Reading a nanobody interface, mutation by mutation

The target is a STAS/SEC14 domain-containing protein from Methylomonas, possibly a single domain of it: MGYGLKWERIGVVKKFTEKVNDTEFMAATEDVQNNPNFGSILFVINDFSEVNDFEVTPPIIKAYFASVADAYRVNDKVKIAFITQDRELEAQINTFVHSSPLPYRSRVFKSVSEARNWCKGPKFKSP

The binder is a nanobody that starts as: QVQLQESGGGLVQPGGSLRLSCAASGTIFNRIVMGWYRQAPGKERELVASIVRTTTAVYAESVEGRFTISRDNVKNTLYLQMNSLKPEDTAMYYCRDFANRSWGQGTQVTVSS

Residues are numbered sequentially along each chain, not by an antibody numbering scheme. Every structure here is computed, and every change in binding is a prediction rather than a measurement.

The site is mostly helical. On one target stretch, T23, M26, A27, T29, E30, Q33 and N34 meet the binder's CDR1 and CDR3 loops. On another, P59, I60, A63, A66, S67 and D70 meet CDR2, the framework residue L47 and parts of the other loops. Each design is made from the running best, initially the starting nanobody, and compared with it.

The first design changes R to S at position 101, and the mutation is predicted to be harmless. In CDR3, R101 rests against the target's T23, which the shorter serine only grazes. That contact apparently contributes little. With nothing gained, the running best stays as it is.

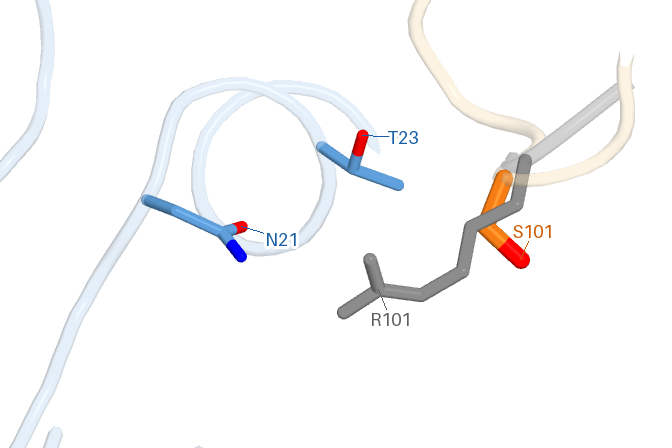
R to S at position 101 near target N21 and T23, with the old side chain gray, the new one orange and target residues blue. The close-ups each come from a single predicted structure, whose polar contacts are dashed; the discussion ignores those that don't recur across predictions.

With A to M at position 99, predicted affinity rises. The CDR3 alanine touches only the target's A27, while methionine keeps that contact and reaches E30. A long, flexible, nonpolar side chain can lie along the carbon portion of a glutamate, which may explain the gain. Elsewhere, binder L47 picks up target I60 and binder D97 no longer sits close to the like-charged target E30, though binder R53 loses its hydrogen bond to Q33. M99 is carried forward.

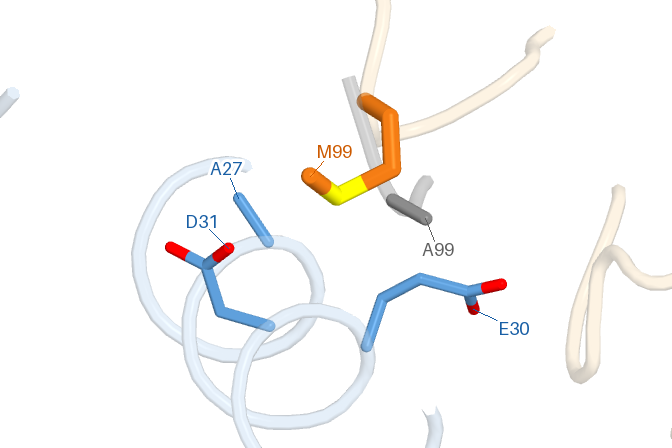
A to M at position 99 beside target A27, E30 and D31, with the old binder laid onto the new pose.

Next come R to S at position 53 and V to T at position 58, and predicted affinity falls sharply. In the running best, these CDR2 residues do different jobs: R53 forms a salt bridge with the target's D70, despite lying near its positive R73, and V58 sits against target K62 and A63. Serine removes the charge, and threonine puts a hydroxyl where a methyl group was. Either could hurt, but the model cannot place this binder reliably, so there are no new contacts to read.

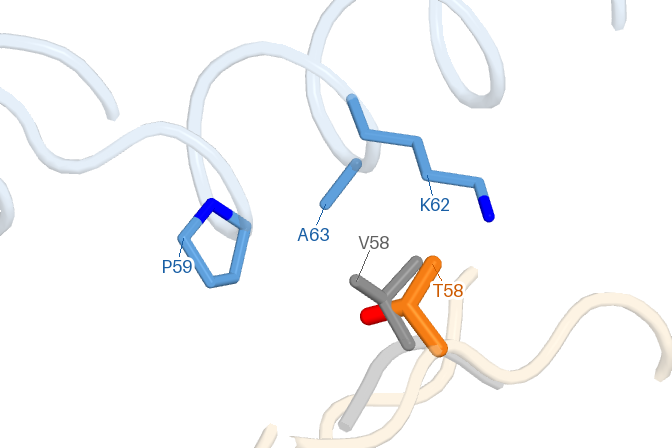
V to T at position 58, with target P59, K62 and A63.

Changing F to R at position 98 is predicted to be very harmful. The CDR3 phenylalanine lies against the target's M26 and I60, both hydrophobic. The arginine variant has no trustworthy pose, so we can only infer that a flexible, charged side chain is a poor substitute for a ring on this patch, even with acidic residues nearby.

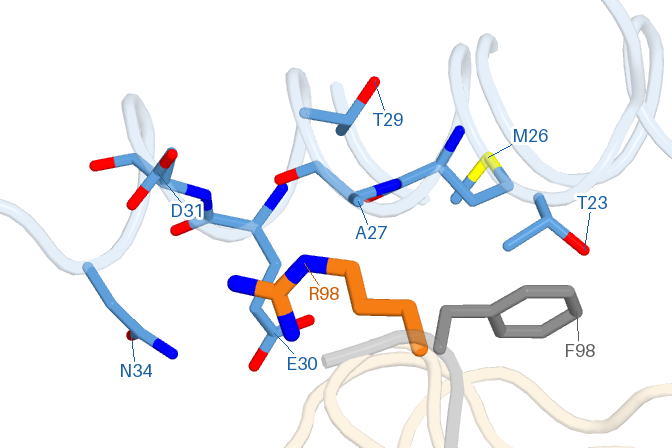
F to R at position 98 near target M26, A27 and E30, with the variant laid onto the earlier design's pose.

V to P at position 52 brings a large fall in predicted affinity. Valine in CDR2 spans the target's A66, S67 and D70, whereas proline keeps only A66. The binder's neighboring R53 also loses its salt bridge to D70. New contacts, including a salt bridge from binder R31 to target E30, do not compensate. Proline restricts the backbone and may reshape the loop, disturbing more than its own position.

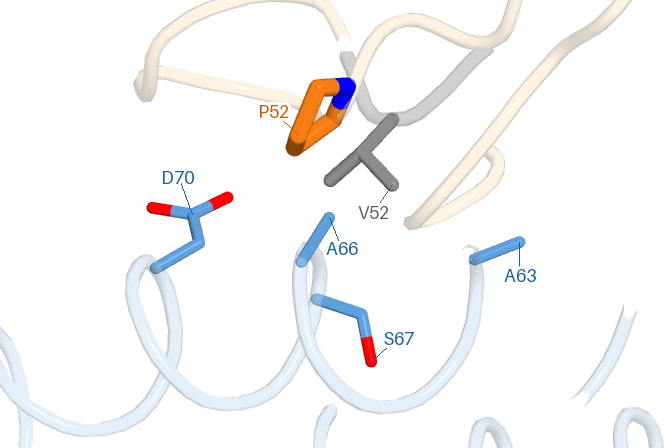
V to P at position 52, with target A63, A66, S67 and D70.

Two CDR1 mutations, F to A at position 29 and V to F at position 33, are together predicted to be helpful. Position 29 has no lasting contact with the target in either form. V33 touches only target M26, but F33 reaches M26, T29 and S67 and adds a backbone hydrogen bond to E30, while binder V52 gives up target A66. A ring bridging the two target stretches is a plausible source of the gain, though the pairing prevents us from crediting it alone. Both mutations enter the running best.

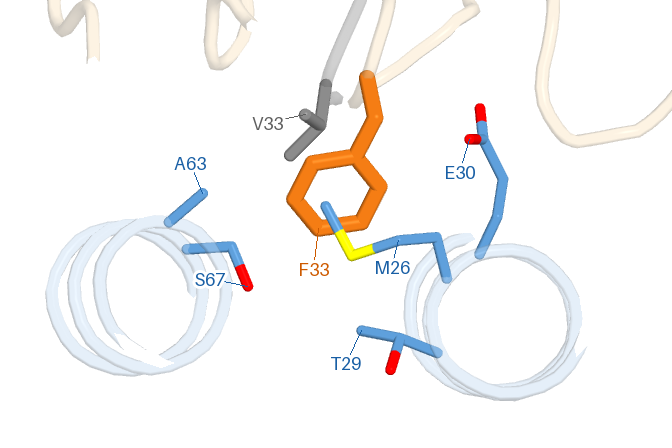
V to F at position 33, with target M26, T29, E30, A63 and S67.

Combining I to L at position 32 with R to Y at position 53 makes predicted affinity fall steeply. In CDR1, I32 makes a backbone hydrogen bond to the target's E30 and fits against E30, Q33 and N34. Leucine, branched one carbon farther out, keeps all but N34. Tyrosine at 53 still touches target D70 but, being neutral, cannot form the salt bridge. Either loss could matter, and this design cannot separate them.

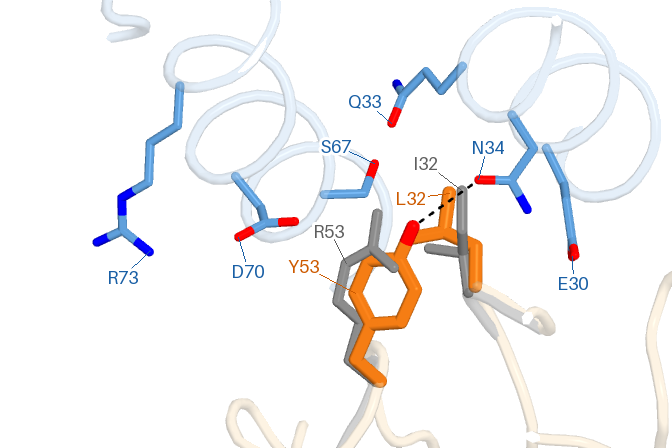
I to L at position 32 and R to Y at position 53, with target E30, Q33, N34 and D70.

N to R at position 30, paired with F to T at position 98, is predicted to be harmful. The CDR1 hydrogen bond from position 30 to the target's N34 survives, as a backbone interaction can. F98 now lies against target D22 and M26, and threonine keeps M26 and hydrogen-bonds to E30 but leaves D22. Hydrogen bonds from the binder's framework Y37 to target D22 and from its CDR3 R96 to target T23 also disappear, as does L47's contact with target P59. The ring may support its neighbors, although R30 could share the blame.

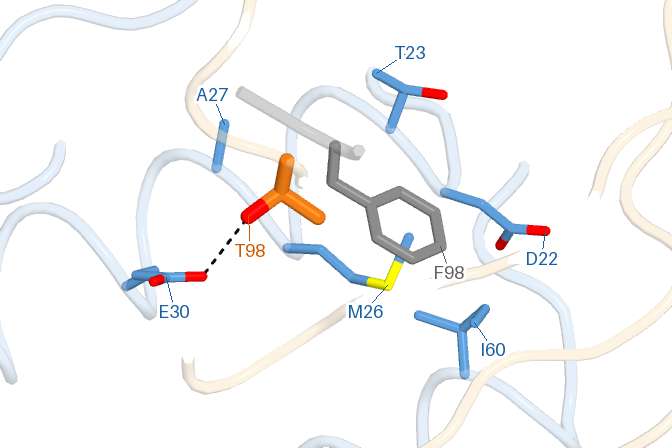
F to T at position 98, with target D22, T23, M26 and E30.

For R to S at position 31, the prediction is a large fall in affinity. Both side chains at this CDR1 position only brush the target's E30, so direct contacts do not explain the result. One clue is that the binder's D97 is again close to E30. Arginine may help offset the repulsion between these two acids, or help shape the loop.

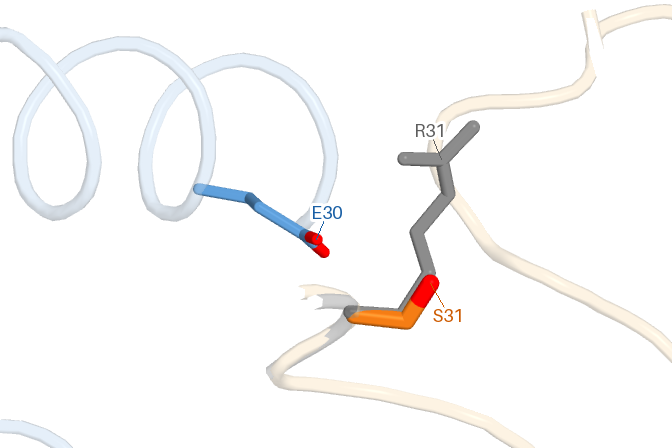
R to S at position 31, with target E30.

Predicted affinity rises with F to Y at position 98. Tyrosine lies against the same target residues as phenylalanine, D22 and M26, so the contacts offer no clear explanation. Perhaps the ring preserves the fit on methionine while the hydroxyl suits the polar edge near the aspartate, although no new hydrogen bond appears. Y98 joins the running best.

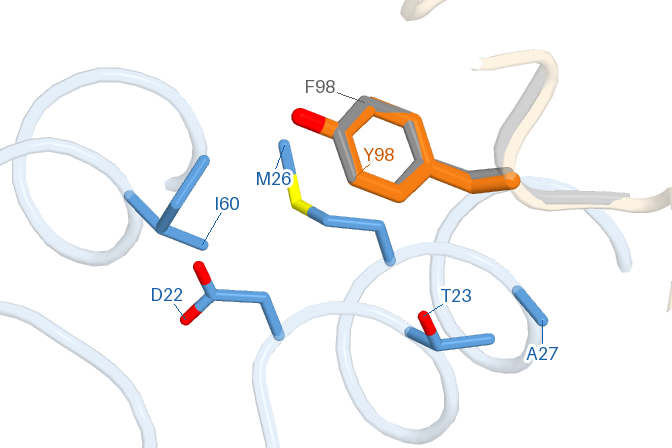
F to Y at position 98, with target D22, T23, M26 and I60.

The mutation I to S at position 32 is predicted to be strongly harmful. Serine retains the backbone hydrogen bond to the target's E30 but loses isoleucine's packing against E30, Q33 and N34, and a new contact from binder F33 to E30 does not make up for it. The side chain's bulk and shape therefore seem important. Polar target residues have carbon surfaces too, and a hydrophobic partner can cover them.

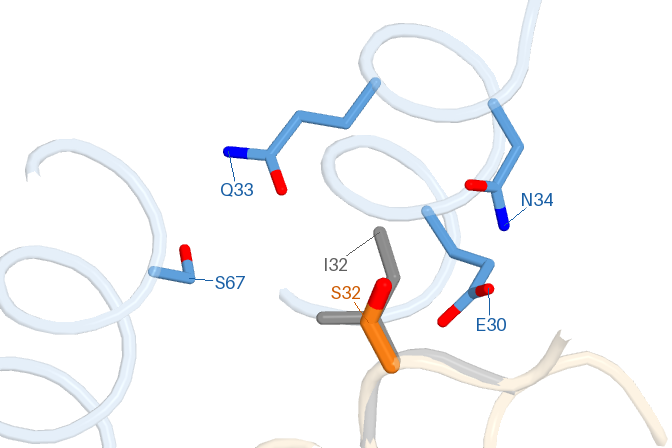
I to S at position 32, with target E30, Q33 and N34.

When V to Y at position 58 accompanies Y to N at position 98, predicted affinity falls a long way. V58 nestles against the target's P59, K62 and A63, and Y98 covers target D22 and M26. No dependable pose emerges for the variant. Tyrosine may crowd the first site and asparagine may underfill the second, but this design cannot tell us which matters.

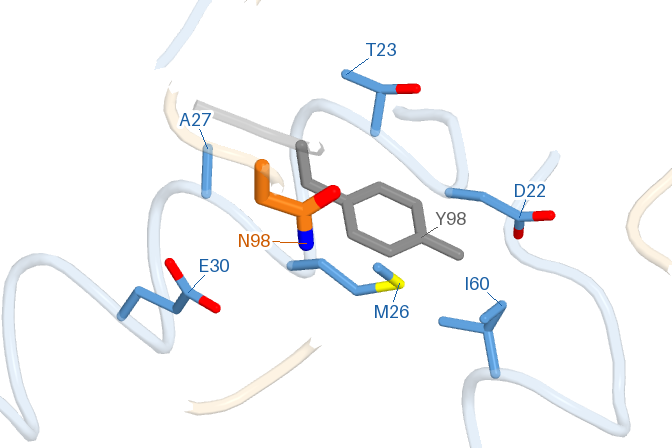
Y to N at position 98, with target D22, T23, M26 and E30.

Y to D at position 98 is predicted to be harmful. Aspartate still touches the target's M26 but not D22. Binder Y37 and R96 lose their hydrogen bonds to target D22 and T23, and binder M99 slips off target A27. Fresh contacts from binder F33 and Y37 are not enough. The hydrogen-bond losses echo the threonine design, suggesting that the missing ring matters, whatever the added negative charge costs.

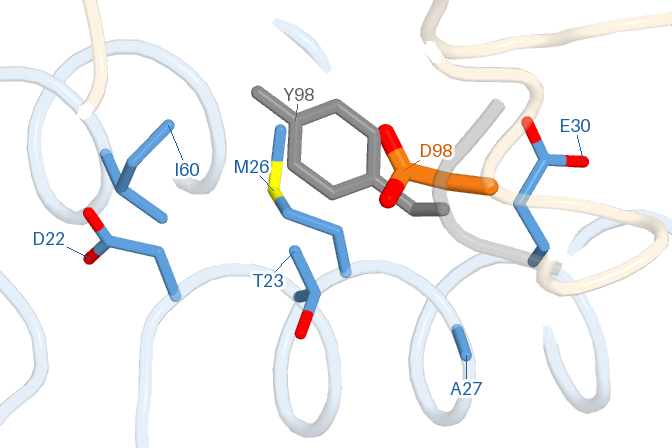
Y to D at position 98, with target D22, T23, M26 and A27.

With F to Y at position 33, predicted affinity falls heavily. Tyrosine keeps phenylalanine's contacts with the target's M26, T29 and S67, packs against E30 and hydrogen-bonds to S67, but the backbone hydrogen bond to E30 is gone. The hydroxyl may not fit between the target stretches without shifting the residue. A new hydrogen bond is no guarantee of improvement, and the mutation favored at position 98 does not transfer here.

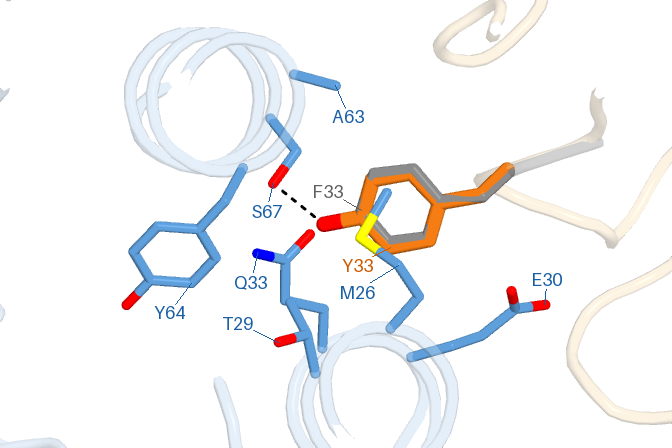
F to Y at position 33, with target M26, T29, E30 and S67.

Changing F to I at position 33 is predicted to be harmful. Isoleucine keeps the target's M26 and S67 and the backbone hydrogen bond to E30, but does not reach T29. Binder V52 also trades target A63 for A66 and D70. Being hydrophobic seems insufficient here, with the flat ring filling the space better than a branched chain.

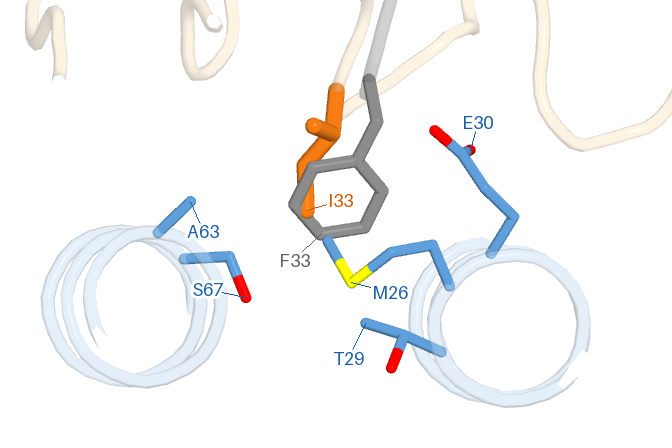
F to I at position 33, with target M26, T29, E30 and S67.

F to W at position 33 and R to Q at position 101 together produce a steep fall in predicted affinity. Of phenylalanine's partners on the target, tryptophan keeps only M26. Binder Y37 and R96 lose their hydrogen bonds, and binder Y98 leaves target D22. R101 merely grazes target M1, and glutamine makes no persistent contact. Since serine is tolerated at 101 in the first design, an oversized tryptophan is the likelier cause, though it is not tested alone.

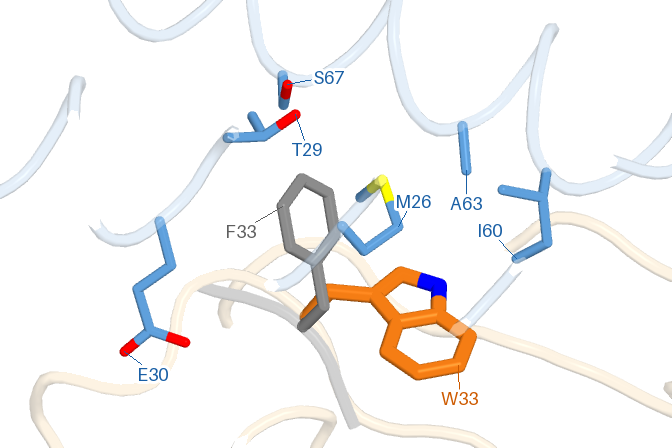
F to W at position 33, with target M26, T29, E30 and S67.

On its own, Y to N at position 98 is predicted to be harmful. Like aspartate, asparagine holds the target's M26 but loses D22, along with the binder's Y37 and R96 hydrogen bonds and M99's contact with target A27. Asparagine is neutral, so the shared pattern points to the absent ring more than to charge. The fall is smaller than when Y58 is also present, suggesting that Y58 does harm of its own.

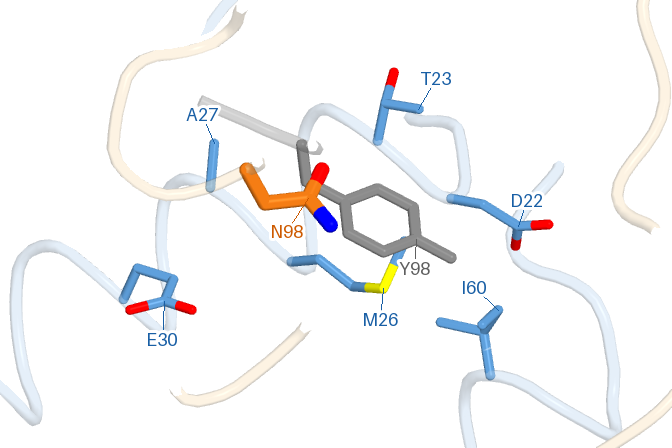
Y to N at position 98, with target D22, T23, M26 and A27.

The best design overall carries F to A at position 29, V to F at position 33, F to Y at position 98 and A to M at position 99. Its modelled interface is confident, and its predicted affinity is far above the starting nanobody's. Its sequence is: QVQLQESGGGLVQPGGSLRLSCAASGTIANRIFMGWYRQAPGKERELVASIVRTTTAVYAESVEGRFTISRDNVKNTLYLQMNSLKPEDTAMYYCRDYMNRSWGQGTQVTVSS

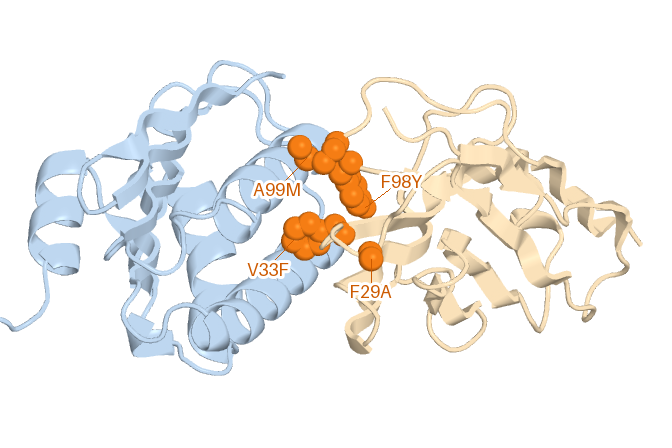
The whole final complex, with the target pale blue, the binder pale orange and side chains that differ from the start as orange spheres.

For this target, the predictions favor a binder with two aromatic rings on the target's M26. Position 33 does best with phenylalanine, which also reaches target T29 and S67, while isoleucine and larger rings fare worse. Position 98 prefers tyrosine, with phenylalanine next, and small polar or charged replacements are best avoided. That ring appears to support the hydrogen bonds from binder Y37 and R96 to target D22 and T23. Methionine is favored over alanine at position 99, across target A27 and E30.

Around this core, the predictions favor keeping the binder's I32 against target E30, Q33 and N34, retaining R31 despite its faint contact, and avoiding proline in place of V52. They also favor binder R53 opposite target D70 and a compact, nonpolar V58 by target P59, K62 and A63, though that evidence comes from paired mutations. Binder position 101 appears to ask for little.